Q: The target is a WGR domain-containing protein from Spirochaetaceae, possibly just one domain of it: MMISLYARNKNGAARYVTITDRQGNLFGYKTLTVTTGSDFLATRERNFTYATEAEMQRALRGMIDRRLRKGYSVLYSFFAPGQYGELPERVAARQS

The starting binder is a nanobody, numbered sequentially along its chain rather than by an antibody scheme: QVQLQESGGGLVQAGGSLRLSCAASGRTDSLVGMGWFRQAPGKEREFVATIFRLFGFTYYTDSVKGRFTISRDNAKNTVYLQMNSLKPDDTAVYYCAALRGGYINVYNADDYDYWGQGTQVTVSS

A model of the two together, with the target as the first chain:
Amino acid sequence: MMISLYARNKNGAARYVTITDRQGNLFGYKTLTVTTGSDFLATRERNFTYATEAEMQRALRGMIDRRLRKGYSVLYSFFAPGQYGELPERVAARQS
Amino acid sequence: QVQLQESGGGLVQAGGSLRLSCAASGRTDSLVGMGWFRQAPGKEREFVATIFRLFGFTYYTDSVKGRFTISRDNAKNTVYLQMNSLKPDDTAVYYCAALRGGYINVYNADDYDYWGQGTQVTVSS
């Protein structure tokens, strides 16, 4: 999966966030990678590791929901078929 | 409004390498990603690789992982597919494709908004 979000502040600066569950990054654990930056260049990358897929999916939903409440918009999203339950439909309803 | 032009196709022996290029022109600032599909005779168009503009994230179909590398030159609005360790099964017409954004299945050709005319790659045994 991948989701990219952005927000603009009053000074016109854009902040970009991409969240991924990239395969093969960590041995035996469920991992979300949060990449942030501006001007299409990454300035920070954080990895979050979870013992179970259910914990990871709950954390992912929280990460997305918090940003949407802060006024972030979805730039684009991609989910593999059957992944993450109803999250793909929820995110698609919020895209524009 | 976006035009895609592929180059770099040709004939190569098994085990050899080719590099494909795709130049985008027009209103390219709306594109969120560019990638490659391929179509062998009698088969449906199949996903190969895509690179996203934001942070340079890449996706590959499993059969090309470790052999093919997608890259992007933002200054030239050009995407490259480096194809190493080529096999006869890689023989196909390779199409460049581009994404405008929204809800995307990166593996699904129907979600790509713009297409090139294709370039033939032939791998002889």

Where do they meet?

A: The nanobody's CDR2 lies across target strand residues including M2, Y16, T18 and T35, and reaches the loop at F40. CDR3 runs alongside the target's Y76, S77 and F78, with CDR1 also touching Y76. All structures and binding outcomes here are computed from modelled interfaces, not measured.

Q: Trial 1 is G102L in CDR3, where the glycine backbone hydrogen-bonds to the target's S77 and Q95. What happens?

A: It is predicted to impair binding severely, so the starting design remains the parent sequence. The model cannot place the variant reliably. A backbone this close to the target probably leaves no room for leucine, or needs a shape that glycine adopts more easily.

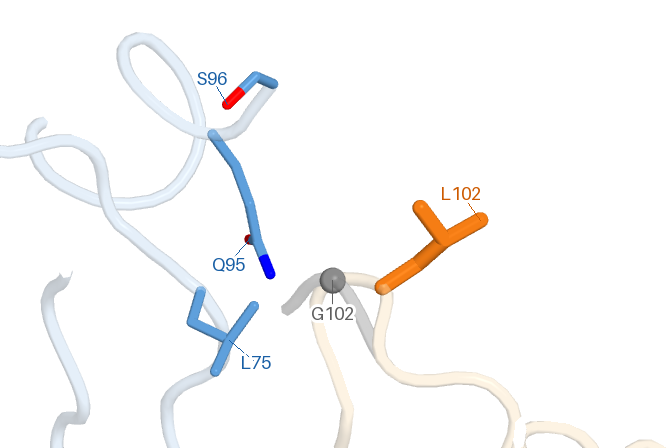
G102L near target L75, Q95 and S96, with the old side chain gray, the new one orange and target residues blue. Dashes in these pictures mark polar contacts in a single prediction; the discussion ignores those that don't recur across predictions.

Q: Trial 2 combines R53P in CDR2 with G101E and Y103F in CDR3. R53 rests against target F40, G101 grazes L75 and Y76, and Y103 contacts F79 and P88 while its backbone bonds to Q95.

A: The variant comes out far behind in the prediction and is dropped. Its position on the target is uncertain. Proline could distort CDR2, or glutamate could put a charge against nonpolar surface, but the effects cannot be separated.

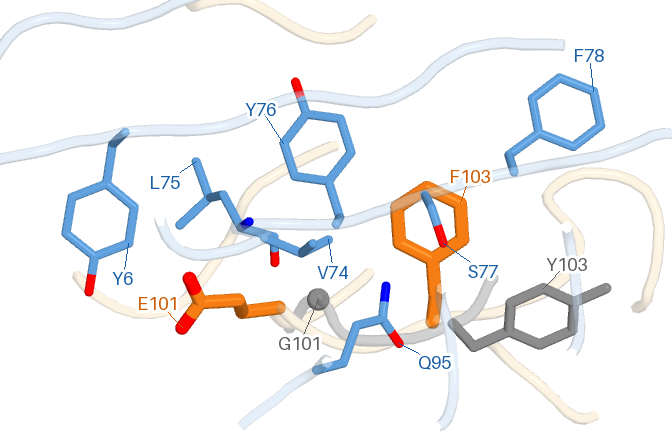
Y103F and G101E laid onto the earlier design's pose, with target L75, Y76, S77, F78 and Q95.

Q: Trial 3 makes L54M, F55Y and G101H. L54 touches target Y16 and F40, F55 spans a patch including Y16, T18, T35 and L41, and G101 skims L75 and Y76.

A: This one is much less likely to bind, by the model, and the parent sequence stays. No dependable arrangement emerges. An added hydroxyl may fit poorly in the patch around F55, though histidine crowding position 101 is also plausible.

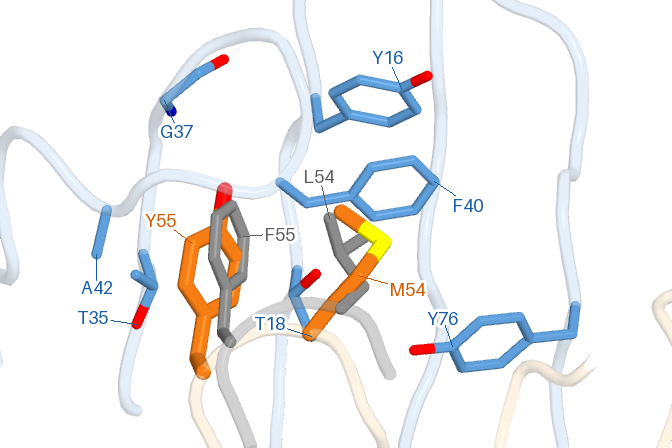
F55Y and L54M with target Y16, T18, T35 and F40.

Q: What about trial 4, with R53Y, F55S and G102L? These replace the contact with target F40, the ring over Y16 and T18, and the glycine bonded to S77.

A: It underperforms badly in silico and is set aside. The complex is unresolved. G102L was already damaging alone, so this says little about the others, although serine cannot cover the surface that phenylalanine does.

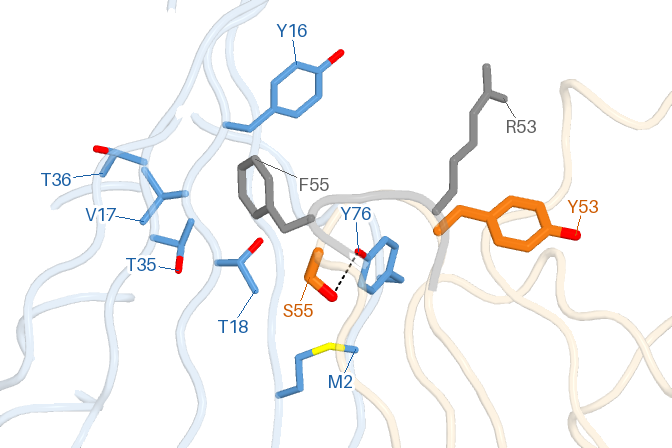
F55S and R53Y with target Y16, V17, T18 and T35.

Q: Trial 5 is R53S alone, shortening the side chain that leans on target F40.

A: Binding is predicted to suffer, and arginine stays. The model finds no convincing placement. Losing the F40 contact might contribute, but the contacts offer no firm explanation.

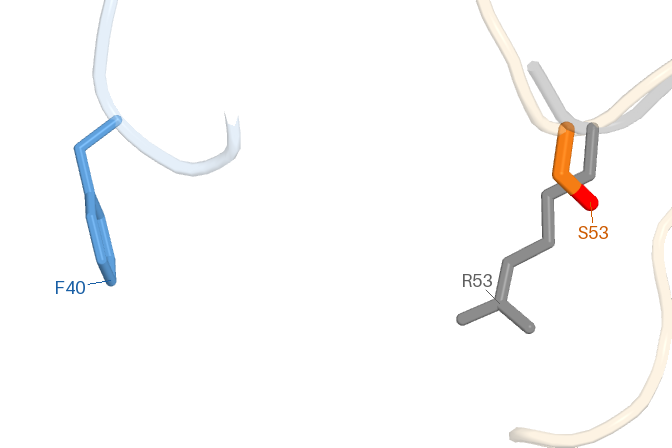
R53S beside target F40.

Q: Trial 6 brings R53K, Y103H and I104E. R53 meets target F40 and Y103 meets F79 and P88, while I104 lies against Y76 and pairs its backbone with S77.

A: The combination falls far behind in the prediction and is not kept. It has no trustworthy binding geometry. One suspect is glutamate at 104, which puts a charge where a nonpolar, strand-favoring residue covered an aromatic ring.

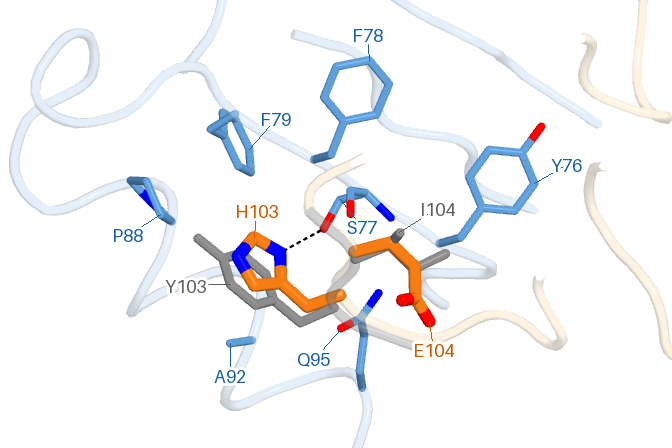
Y103H and I104E with target Y76, S77, F79 and P88.

Q: Trial 7 is Y103R, replacing the ring against target F79 and P88 at the position whose backbone bonds to Q95.

A: It is predicted to improve binding and becomes the parent sequence. R103 forms a salt bridge with E89 on a target helix. The long, positive side chain reaches an acidic partner, which apparently outweighs the tyrosine's contacts.

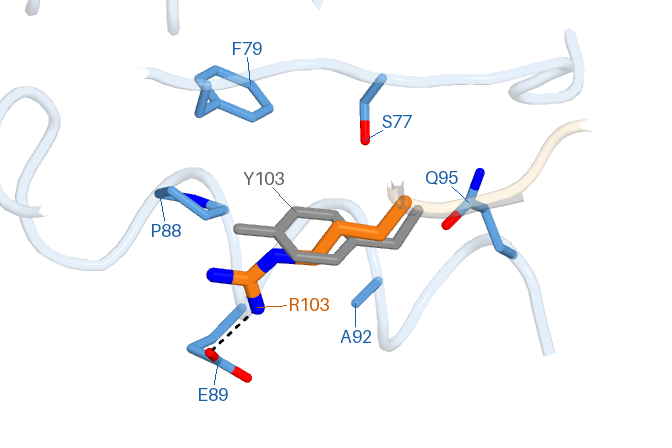
Y103R with target F79, P88, E89 and Q95.

Q: Trial 8 is G101K, at the glycine that only brushes target L75 and Y76.

A: By the model, the variant is far less likely to bind, so it is discarded. It cannot be positioned with any certainty. A long, charged side chain probably fits poorly beside these largely nonpolar residues.

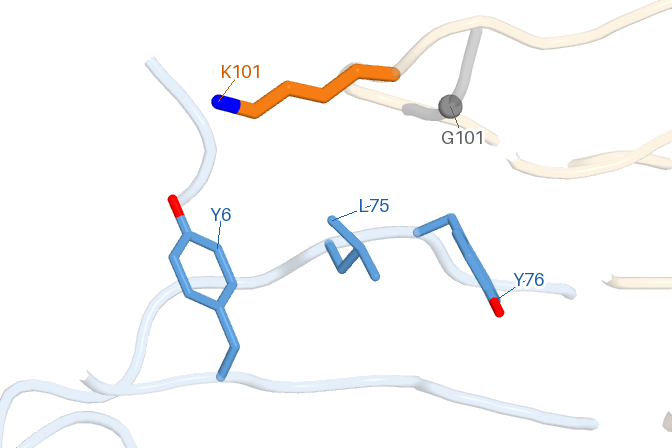
G101K with target Y6, L75 and Y76.

Q: Trial 9 makes Y59D in CDR2, plus V106W and Y107L in CDR3. All three original residues contact target F78, and Y59 also touches M2.

A: A large loss of binding is predicted, and the parent sequence holds. No credible pose is found. Trading a ring for a charge while reshaping its neighbors may break up the cluster around F78, but no single change can be blamed.

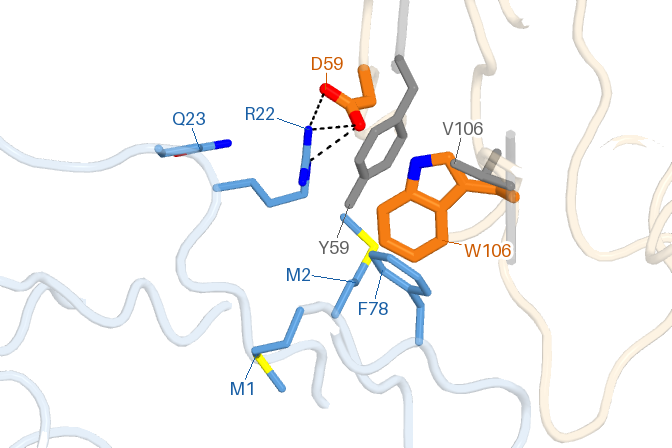
V106W and Y59D with target M2, R22, Q23 and F78.

Q: Trial 10 is R53F. In the current parent sequence, R53 makes only glancing contact with target F40.

A: It underperforms in silico and is not carried forward. F53 makes no lasting contact with the target, while binder F55 loses L41 and A42 and picks up T43. Position 53 may therefore influence how the neighboring ring sits.

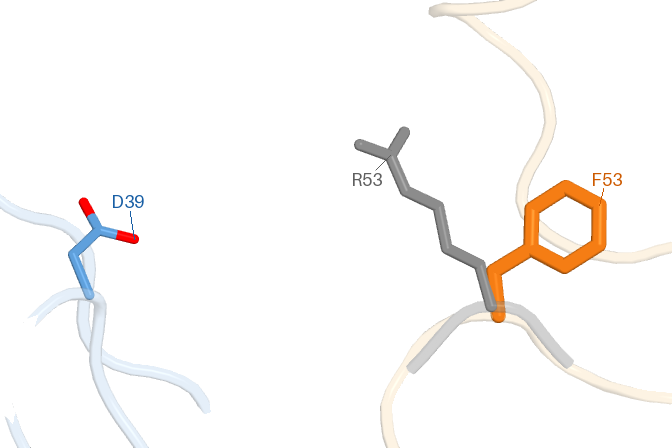
R53F near target D39.

Q: Trial 11 combines V32I in CDR1 with F52V and G102P. V32 touches target Y76, F52 touches M2 and Y76, and G102 now pairs its backbone with L75 and S77.

A: The prediction puts it far behind, so nothing is retained. The binding mode is unclear. Proline lacks the amide hydrogen that backbone pairing uses, and valine covers less than phenylalanine, so either could contribute.

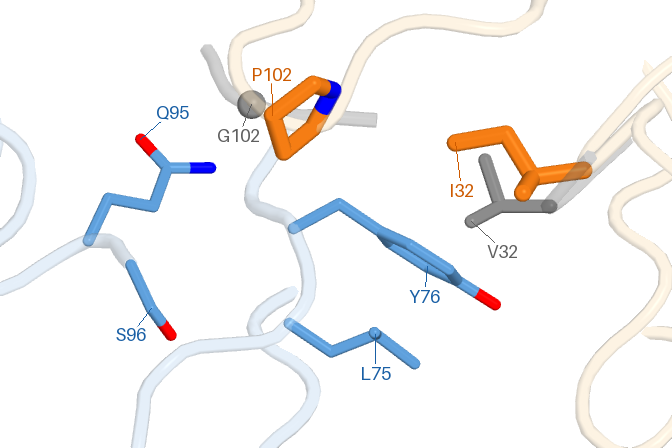
G102P and V32I with target L75, Y76 and Q95.

Q: Trial 12 is R53P, N105G and Y107R. R53 grazes target F40, N105 grazes F78, and Y107 sits against F78.

A: Together they are predicted to impair binding sharply, and are dropped. The model settles on no clear complex. Losing the ring at 107 or altering the backbone preferences of both loops could be responsible.

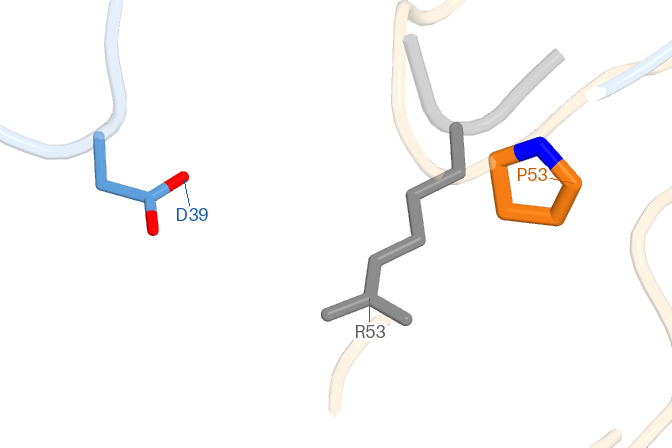
R53P near target D39.

Q: Trial 13 puts R53L at that same light contact with target F40.

A: Leucine underperforms heavily in silico, so arginine remains. No reliable placement results. Serine, phenylalanine and leucine have each lost ground alone, which suggests R53 has a role that its modest contact does not explain.

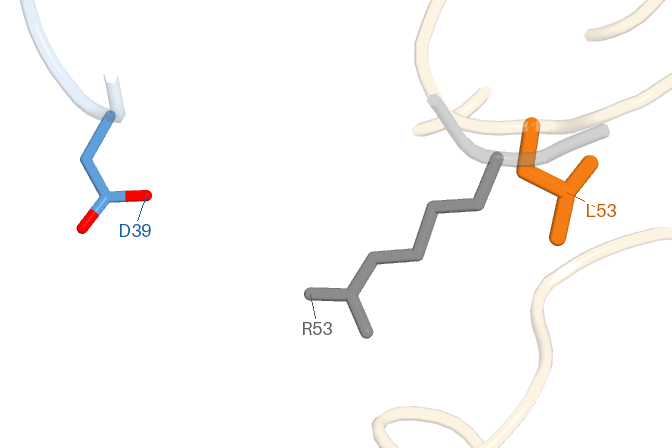
R53L near target D39.

Q: Trial 14 is V32T, at the CDR1 valine against target Y76.

A: It is much less likely to bind, by the model, and valine is kept. T32 still touches Y76, so no lost contact accounts for this. Threonine has nearly valine's shape but swaps a methyl for a hydroxyl, which may be costly to shield from water here.

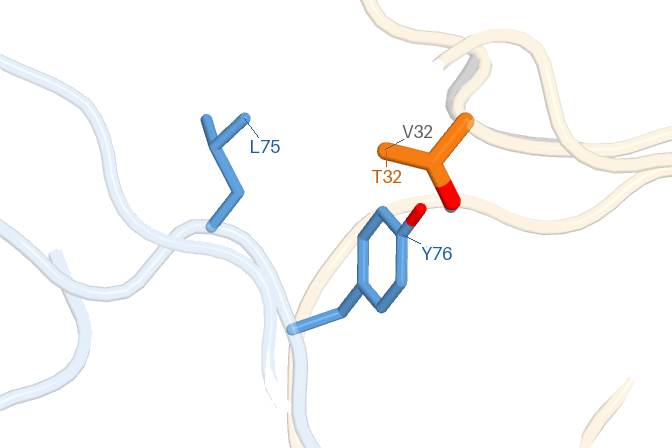
V32T with target L75 and Y76.

Q: Trial 15 makes F52Y, L54Y and F55Y. F52 contacts target M2 and Y76, L54 contacts Y16, and F55 covers the patch around T18 and T35.

A: The trio comes out far behind in the prediction, leaving the parent sequence in place. Its pose is undetermined. Extra bulk and hydroxyls may not suit this close-fitting surface. Both variants containing F55Y fare poorly, but neither isolates it.

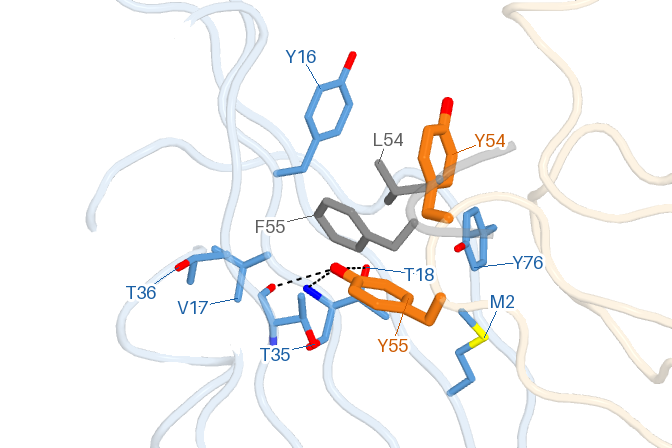
F55Y and L54Y with target Y16, T18, T35 and Y76.

Q: Trial 16 combines Y59F, N105D and V106P. Y59 touches target M2 and F78, N105 just reaches F78, and V106 rests on it.

A: This variant outperforms the parent sequence in silico and replaces it. F59 keeps M2 and F78, P106 keeps F78, and D105 now sits more fully against that ring. The nonpolar cluster survives and proline may steady the loop, though the credit belongs to the set.

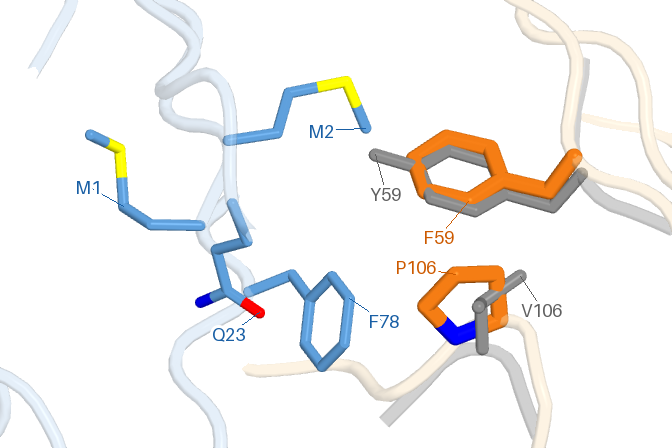
Y59F and V106P with target M2, Q23 and F78.

Q: Trial 17 is V32Y, F59I and G101A. V32 meets target Y76, F59 meets M2 and F78, and G101 skims L75 and Y76.

A: Predicted binding is much worse, and the changes are dropped. Y32 hydrogen-bonds to target S4 and contacts L75 and Y76, and A101 touches L75, but I59 has no consistent contact. Losing the ring at 59 or crowding position 32 may outweigh the new interactions.

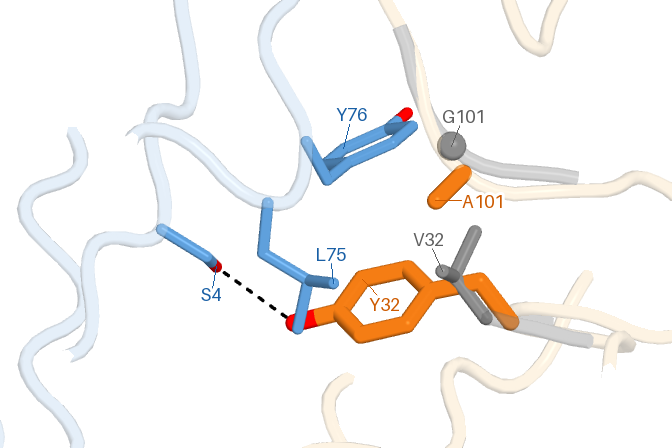
V32Y and G101A with target S4, L75 and Y76.

Q: Trial 18 makes G33A in CDR1, with G101P and D113A in CDR3. G101 brushes target L75 and Y76, while G33 and D113 have no regular contact with the target.

A: The variant is more likely to bind, by the model, and becomes the parent sequence. P101 lies against L75, while neither alanine engages the target. Proline may supply a compact nonpolar contact and stiffen CDR3, but the alanines could also help indirectly.

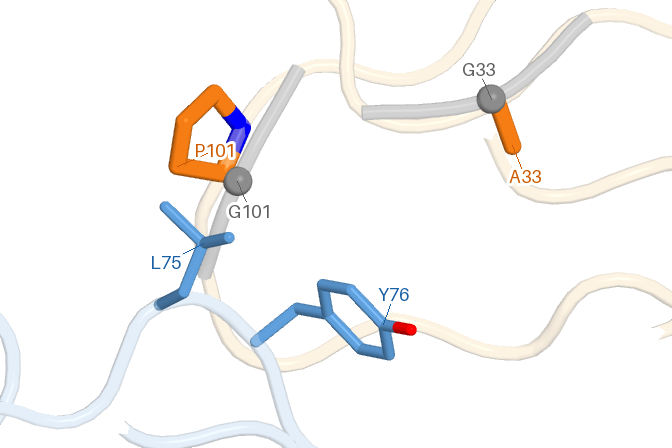
G101P and G33A with target L75 and Y76.

Q: Which design is best overall?

A: The one from trial 18, carrying G33A, Y59F, G101P, Y103R, N105D, V106P and D113A. It comes out far ahead of the start in the prediction, with a confidently modelled interface.

Its sequence is: QVQLQESGGGLVQAGGSLRLSCAASGRTDSLVAMGWFRQAPGKEREFVATIFRLFGFTFYTDSVKGRFTISRDNAKNTVYLQMNSLKPDDTAVYYCAALRPGRIDPYNADDYAYWGQGTQVTVSS

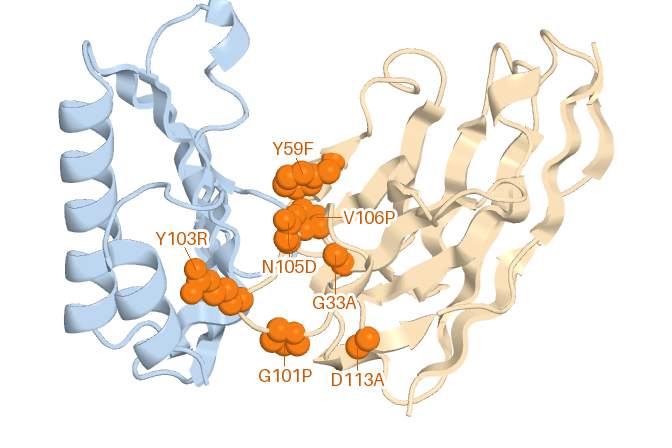
The whole final complex, with the target pale blue, the binder pale orange and side chains that differ from the start as orange spheres.

Q: What does this target want from a binder?

A: The predictions favor nonpolar coverage of its strands, together with backbone pairing. In CDR2, binder F55 covers the patch around target Y16, T18 and T35, flanked by L54 and F57. Binder V32, F52 and I104 gather around target Y76, while F59, D105, P106 and Y107 surround F78. Many of these were changed only in groups, and F57 never, so their individual worth is uncertain.

In CDR3, the predictions favor glycine at 102, pairing with target L75 and S77, and arginine at 103, reaching E89. Prolines at 101 and 106 fit as parts of favorable combinations. Arginine is also preferred at 53, despite its limited contact.

The clearest things to avoid, by the model, are leucine at 102, lysine at 101, threonine at 32, and serine, phenylalanine or leucine at 53. Combinations that remove the rings at 52, 55, 59 or 107 also fare poorly.